Designing a minibinder against a DUF7683 domain

A phenylalanine sat on one of the target's strands, with a second aromatic ring nearby and acidic side chains scattered around it. This was the site on a DUF7683 domain-containing protein from Burkholderiaceae that a 94-residue minibinder was modelled against. Every structure and binding effect here was a model prediction, not an experimental finding.

Target sequence: MKAYQLHRYISVFEKNGDAHIRDIEFAVEPNLEFLQALFKQPRDNPMYDVGVIDVNIAEELAPYISERLELESFDYFLECDSV

Starting binder: SPDALAERALDRLERFVTSPEERERFAAFREGEEVREVIASYRETGDARDFEKDLRHLLLRFLKRVFGSTLDLSEKAPILNAALADVREAARAQ

Modelled complex:
Amino acid sequence: MKAYQLHRYISVFEKNGDAHIRDIEFAVEPNLEFLQALFKQPRDNPMYDVGVIDVNIAEELAPYISERLELESFDYFLECDSV
Amino acid sequence: SPDALAERALDRLERFVTSPEERERFAAFREGEEVREVIASYRETGDARDFEKDLRHLLLRFLKRVFGSTLDLSEKAPILNAALADVREAARAQ
């Protein structure tokens, strides 16, 4: 695999609709082991899959982002693009 | 091919579409302009990474549209991820 970098981010969708609103960039990039533990995934999972961000995950991600997640209004997903 | 990749993803999602209302919404989506536009963009650019991202976001919107009030995102995300496996592999190989 030829991966110069992966781009991880949080995508934001309307909770009561289907519109994609924006992406949130990590201010501090979480490492793979942290993400695996947070989403309860095995060590051999490269964390490319879409991850649903619930209240507990949002609390753990708070130090890594510059804005407050408003889960009552939006759905949030961890995503990973190949670059 | 882009059609084959998209079709496999949609076939995998179809297995979880059960009610008549869900089937109607799925059929409308499957034959819709949004899917054709994502495929057309890939044919033009050849960029499997953009295709994977575009299809992933389109399928997320689709899940919310098809399952609506019955949607449990924690339940459906593994289904979405499984549906995208071949497209994701193509993107990684590029």

The binder's helix 4 lay against target Phe13, Phe77 and several acidic residues, while helix 5 met the target loop holding Tyr48, Asp49 and Val50. Each mutant carried one substitution in the binder and was compared with the working design, the best version up to that point.

1. With p.Lys53Asp, the predicted interaction with the target suffered badly. Lys53, on helix 4, had formed a salt bridge with target Asp81. The aspartate gained a hydrogen bond to the backbone of target Ser82 but set one negative charge beside another, and several contacts elsewhere fell away. Repulsion was the likely cause, and the lysine stayed.

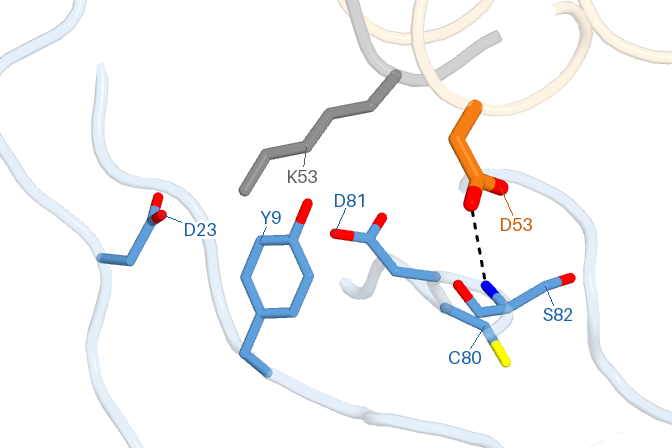
The p.Lys53Asp substitution near target Asp23, Asp81 and Ser82, with the old side chain gray, the new one orange and target residues blue. Dashes in these pictures mark polar contacts in a single prediction; only those that persist from model to model count as bonds in the text.

2. The binder with p.Glu52Asp was predicted to outbind the working design and took its place. Glu52, on helix 4, had held its negative charge near target Asp81, whereas the shorter aspartate made no steady contact. Binder Arg88 also settled against target Tyr48. Eased repulsion was a plausible but tentative explanation, since Asp52 lay near Asp81 in some later models.

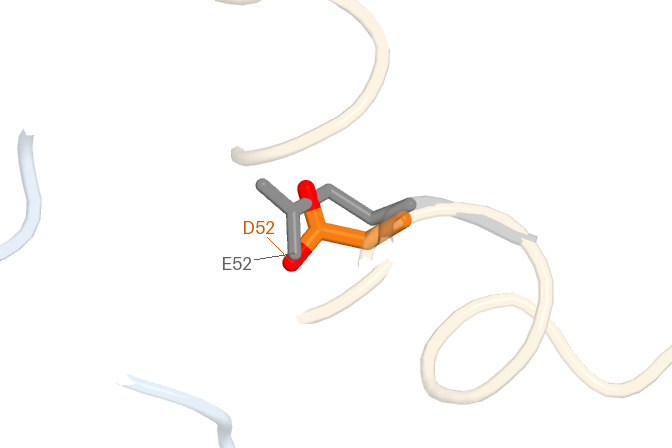
The p.Glu52Asp substitution, with no target residue close enough to be drawn.

3. Upon p.His57Asn, the modelled complex formed about as readily. His57, on helix 4, had rested against target Phe13, His20 and Glu79 and hydrogen-bonded to that glutamate. Asparagine only grazed Phe13 and His20, so the histidine's contacts apparently added little net benefit. The substitution was not kept.

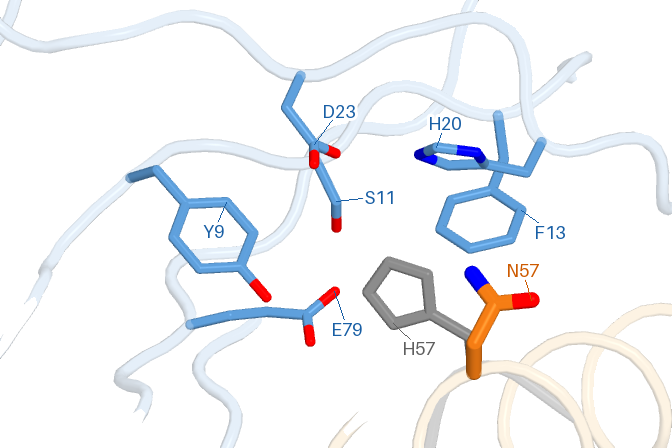
The p.His57Asn substitution beside target Phe13, His20 and Glu79.

4. The computed interaction suffered with p.Lys64Asn. From helix 4, Lys64 had lain against target Phe13 and Asp18, hydrogen-bonded to the backbone of Glu14, Lys15 and Gly17, and paired with Asp75. Asparagine kept only the Asp18 contact, probably lacking both the reach and the charge for the rest. Lysine was retained.

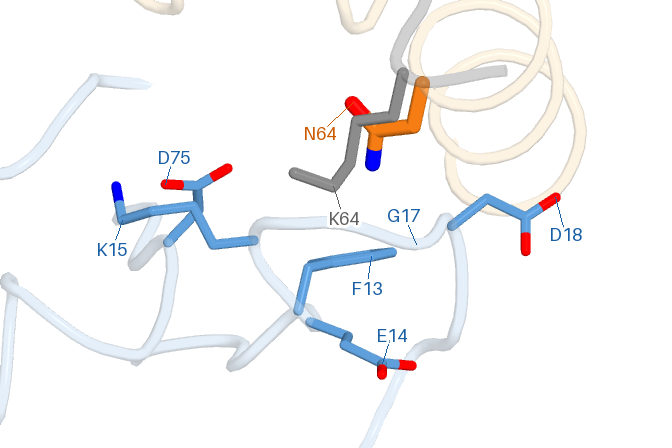
The p.Lys64Asn substitution among target Phe13, Glu14, Gly17, Asp18 and Asp75.

5. The p.Leu60Val mutant underperformed the working design in the prediction and was dropped. Both side chains reached from helix 4 to target Phe13 and Phe77, although binder His57 stopped leaning on target Glu79 in the mutant. The shorter, beta-branched valine may have fitted the aromatic patch less snugly, and it is also a poorer helix former.

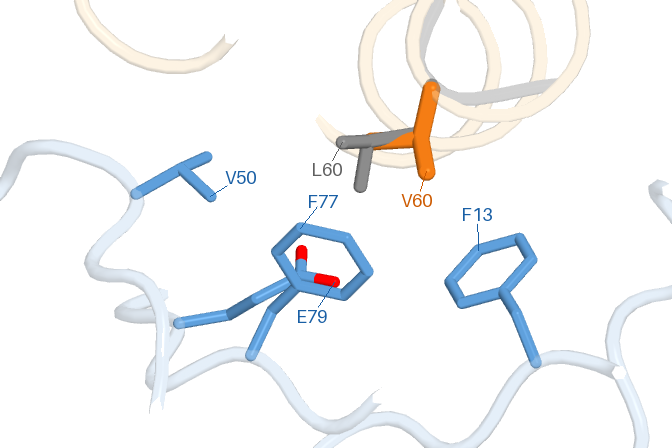
The p.Leu60Val substitution next to target Phe13 and Phe77.

6. Upon p.His57Phe, the complex was predicted to form more readily, and this mutant became the working design. Phenylalanine gave up the histidine's hydrogen bond to target Glu79 but still lay against Phe13, His20 and Glu79, and added Ser11. Together with the asparagine result, this suggested that the bond was dispensable and that a nonpolar ring covered these strands better.

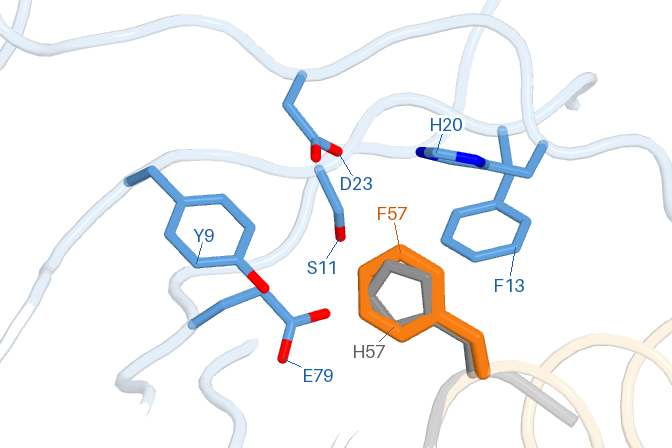
The p.His57Phe substitution beside target Ser11, Phe13, His20 and Glu79.

7. With p.Arg92Thr, the modelled interaction suffered. Arg92, on helix 5 near the binder's C-terminus, had stretched across target Tyr4 and Tyr48. Threonine reached only Tyr48, and binder Lys53 lost a salt bridge to target Asp23. The small side chain probably covered too little surface, and it was not adopted.

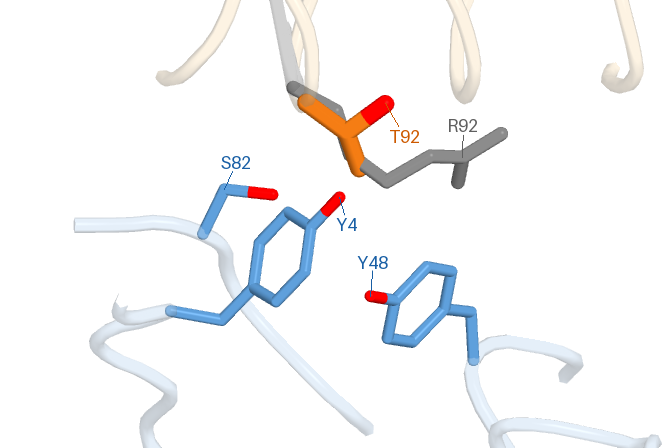
The p.Arg92Thr substitution near target Tyr4 and Tyr48.

8. The binder with p.Arg92Phe was predicted to outbind the working design and was carried forward. The ring left target Tyr4, kept Tyr48 and nestled against Leu6, Cys80, Asp81 and Ser82. Binder Ala91 gained a backbone hydrogen bond to target Ser82. This broader fit seemed to outweigh the loss of the salt bridge between binder Lys53 and target Asp81.

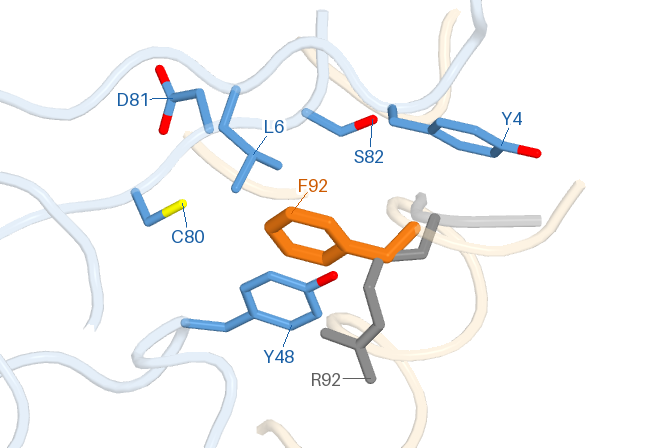
The p.Arg92Phe substitution among target Leu6, Tyr48, Cys80, Asp81 and Ser82.

9. Upon p.Thr70Ser, the computed complex formed about as readily. Neither side chain made steady contact with the target from this binder loop, so removing a methyl group had little to disturb. Threonine stayed.

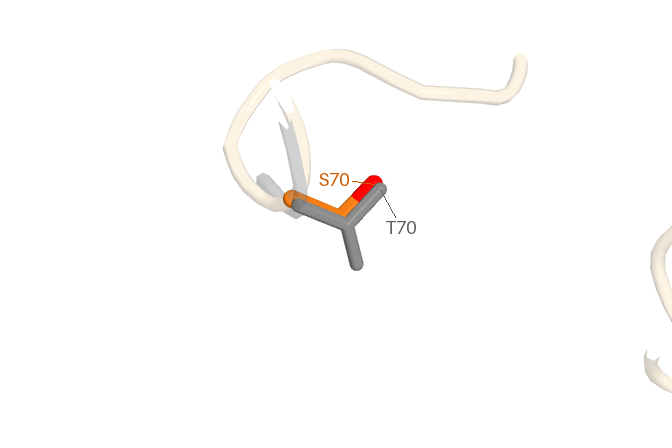
The p.Thr70Ser substitution, with no target residue near enough to show.

10. The predicted interaction suffered with p.Lys64Arg, which was set aside. Arginine reproduced the lysine's contacts with target Phe13 and Asp18, its hydrogen bonds to the Glu14 and Gly17 backbone, and its salt bridge with Asp75. The contacts therefore did not explain the decline. Perhaps lysine's compact tip suited this spot better than a broad guanidinium group.

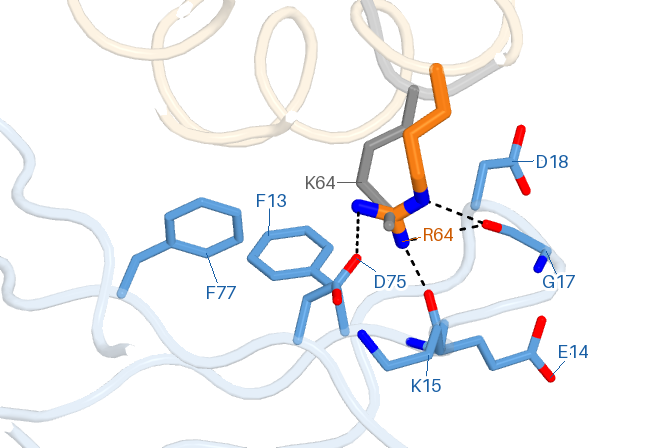
The p.Lys64Arg substitution among target Phe13, Glu14, Gly17, Asp18 and Asp75.

11. The p.Asn81His mutant fell far below the working design in predicted binding and was discarded. Binder Asn81, on helix 5, had sat against target Asp49 and Val50 and hydrogen-bonded to the Val50 backbone. Histidine touched only Asp49, and binder Phe92 slipped off target Cys80. The bulkier ring probably could not adopt the amide's bonding geometry.

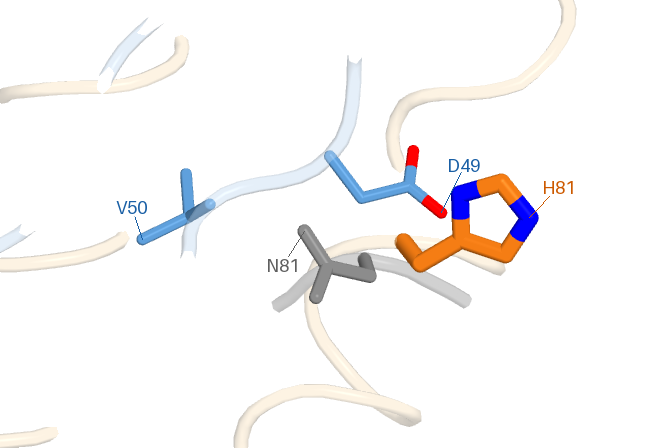
The p.Asn81His substitution facing target Asp49 and Val50.

12. Upon p.Asn81Gly, the modelled complex formed less readily, so asparagine remained. Glycine merely brushed target Asp49 and lost the hydrogen bond to Val50, while binder Arg49, Leu73 and Phe92 each lost some contact. Both replacements thus pointed to the amide as an anchor, with an empty space apparently less harmful than an ill-fitting ring.

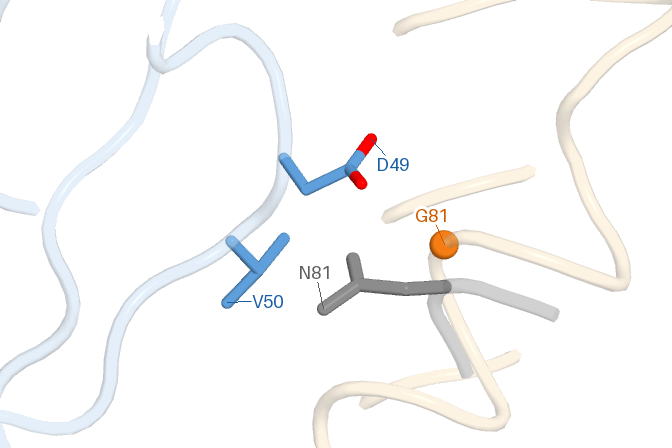
The p.Asn81Gly substitution facing target Asp49 and Val50.

13. With p.Arg61Phe, the computed interaction suffered heavily, and the arginine was kept. Arg61, on helix 4, had lain against target Phe13 and Asp18, but phenylalanine met only Asp18. A nonpolar ring is a poor neighbour for a carboxylate, and losing the positive charge may also have mattered, though the contacts changed little for so large a drop.

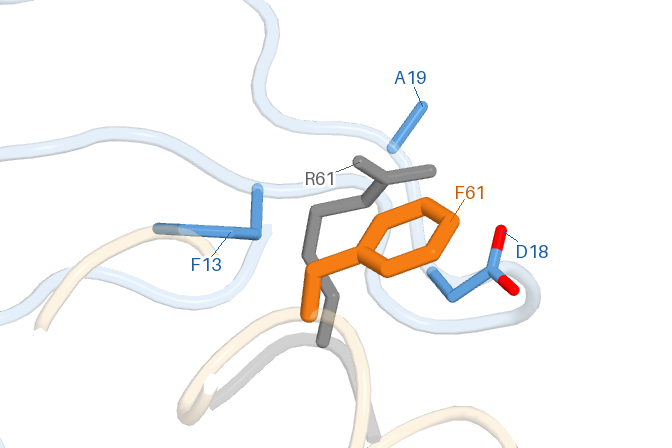
The p.Arg61Phe substitution near target Phe13 and Asp18.

14. The binder with p.Arg56Glu was predicted to underperform the working design by a wide margin and was dropped. From helix 4, Arg56 had formed salt bridges with target Glu79 and Asp81 and a hydrogen bond with Tyr9. Glutamate kept only a contact with target Val50 and brought like charge close to Glu79. Binder Lys53 moved over to pair with both acids, but this apparently could not offset the charge reversal.

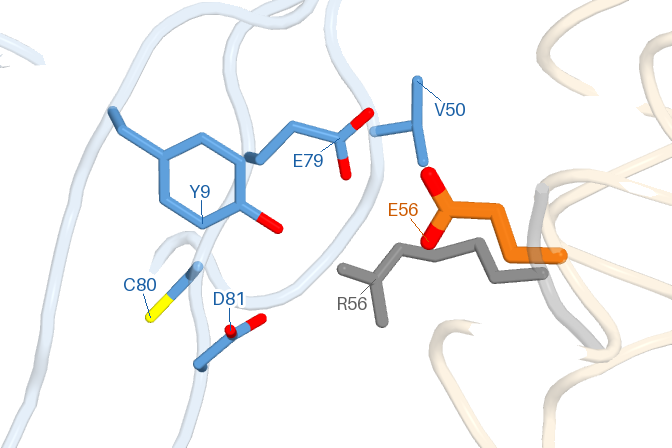
The p.Arg56Glu substitution among target Tyr9, Val50, Glu79 and Asp81.

15. Upon p.Arg15Glu, the complex was predicted to form about as readily. This position on helix 1 had no steady target contact before or after, which suggested that charge mattered chiefly at the interface. The substitution was not taken up.

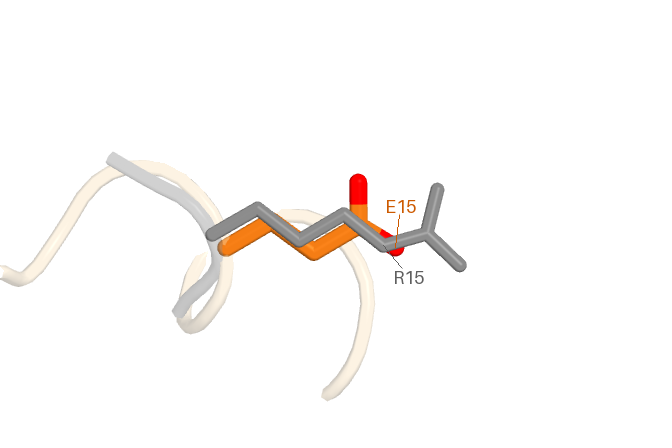
The p.Arg15Glu substitution, with no target residue close enough to appear.

16. The modelled interaction was essentially unaffected by p.Ala77Val. Binder Ala77, on helix 5, had only skimmed target Val50 and Val52, whereas valine pressed against both and reached target Phe77. The extra contact brought no clear gain, possibly because valine suits a helix less well. Alanine stayed.

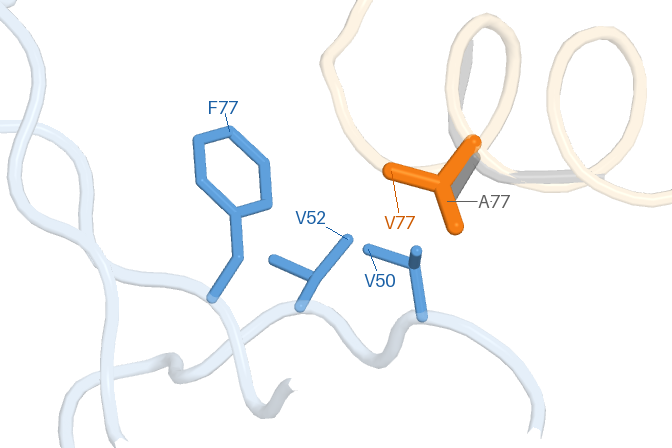
The p.Ala77Val substitution beside target Val50, Val52 and Phe77.

17. The p.Phe51Leu mutant roughly matched the working design in the prediction and was not kept. Although it sat on helix 4, this position made no steady target contact with either side chain. Binder Lys53 switched partners from target Asp23 to Asp81, with no evident consequence.

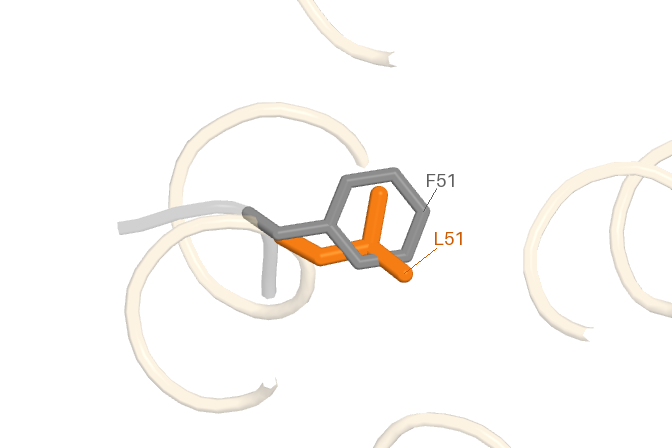
The p.Phe51Leu substitution, with no target residue within drawing range.

18. Upon p.Arg65Ile, the computed complex formed less readily. Arg65, on helix 4, had made a salt bridge with target Asp18. Isoleucine still touched that aspartate but could not pair with its charge, and binder Lys64 lost contact with target Phe13. The missing salt bridge was the likeliest cause, and arginine was retained.

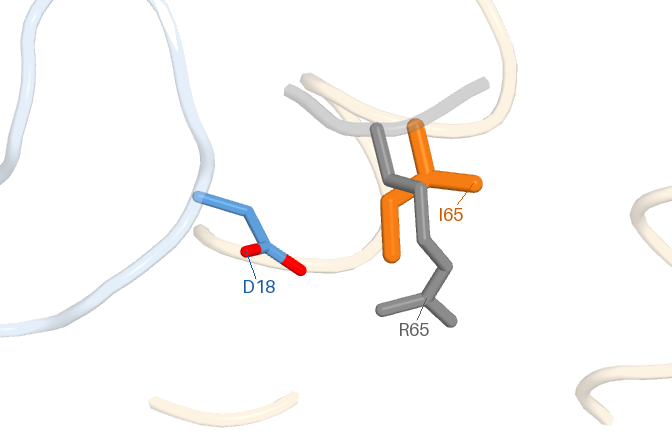
The p.Arg65Ile substitution next to target Asp18.

19. With p.Phe57Trp, the predicted interaction suffered, so phenylalanine stayed. Tryptophan kept target Phe13 and His20, reached Tyr9 and Asp23, and hydrogen-bonded to Glu79. However, it left Ser11, and binder Lys53 traded target Asp23 for Asp81. The larger ring may have fitted less comfortably, and, as with histidine, a bond to Glu79 gave no evident advantage.

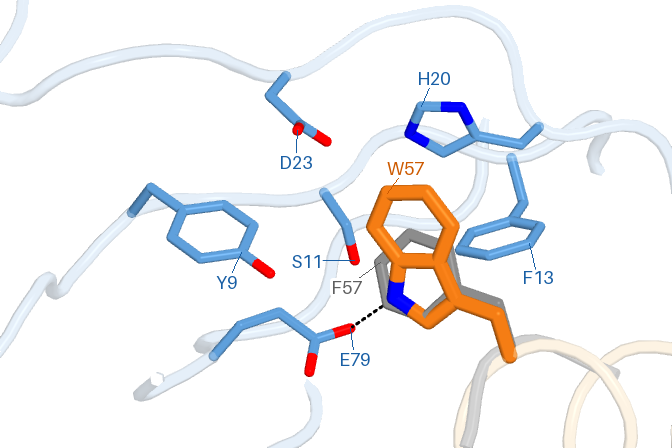
The p.Phe57Trp substitution among target Tyr9, Ser11, Phe13, His20, Asp23 and Glu79.

The best design overall combined p.Glu52Asp, p.His57Phe and p.Arg92Phe. It was predicted to bind far better than the starting binder, with a confidently modelled interface.

Final binder: SPDALAERALDRLERFVTSPEERERFAAFREGEEVREVIASYRETGDARDFDKDLRFLLLRFLKRVFGSTLDLSEKAPILNAALADVREAAFAQ

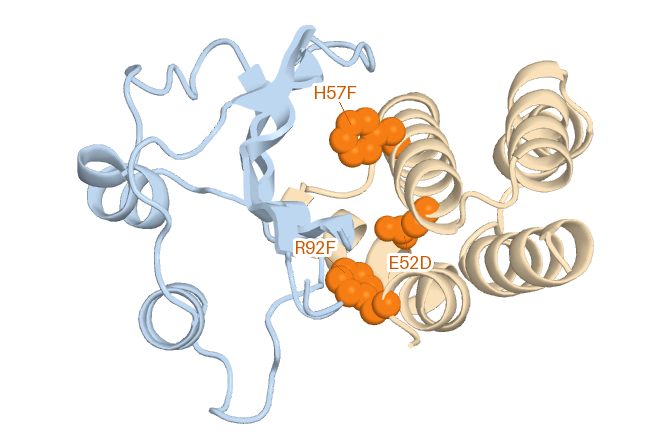
The whole final complex, with the target pale blue, the binder pale orange and the side chains that differ from the start as orange spheres.

The predictions favored a binder that paired well-sized nonpolar side chains with well-placed positive charges. Phenylalanine suited binder position 57, over target Ser11, Phe13 and His20, and position 92, against target Leu6, Tyr48 and Cys80. Leucine suited position 60, facing target Phe13 and Phe77.

The target's acids called for binder Arg56 at Glu79 and Asp81, Lys53 near Asp23 or Asp81, Lys64 at Asp75, and Arg61 and Arg65 around Asp18. Binder Asn81 supplied an amide for the target's Val50 backbone, and aspartate was preferred to glutamate at binder position 52.

The models most strongly disfavored acids at binder positions 53 and 56, phenylalanine at 61 and histidine at 81. Smaller side chains at 60, 64, 81 and 92 and isoleucine at 65 also lowered predicted binding. So did tryptophan at 57 and arginine at 64, where fit appeared to count for more than size or charge alone.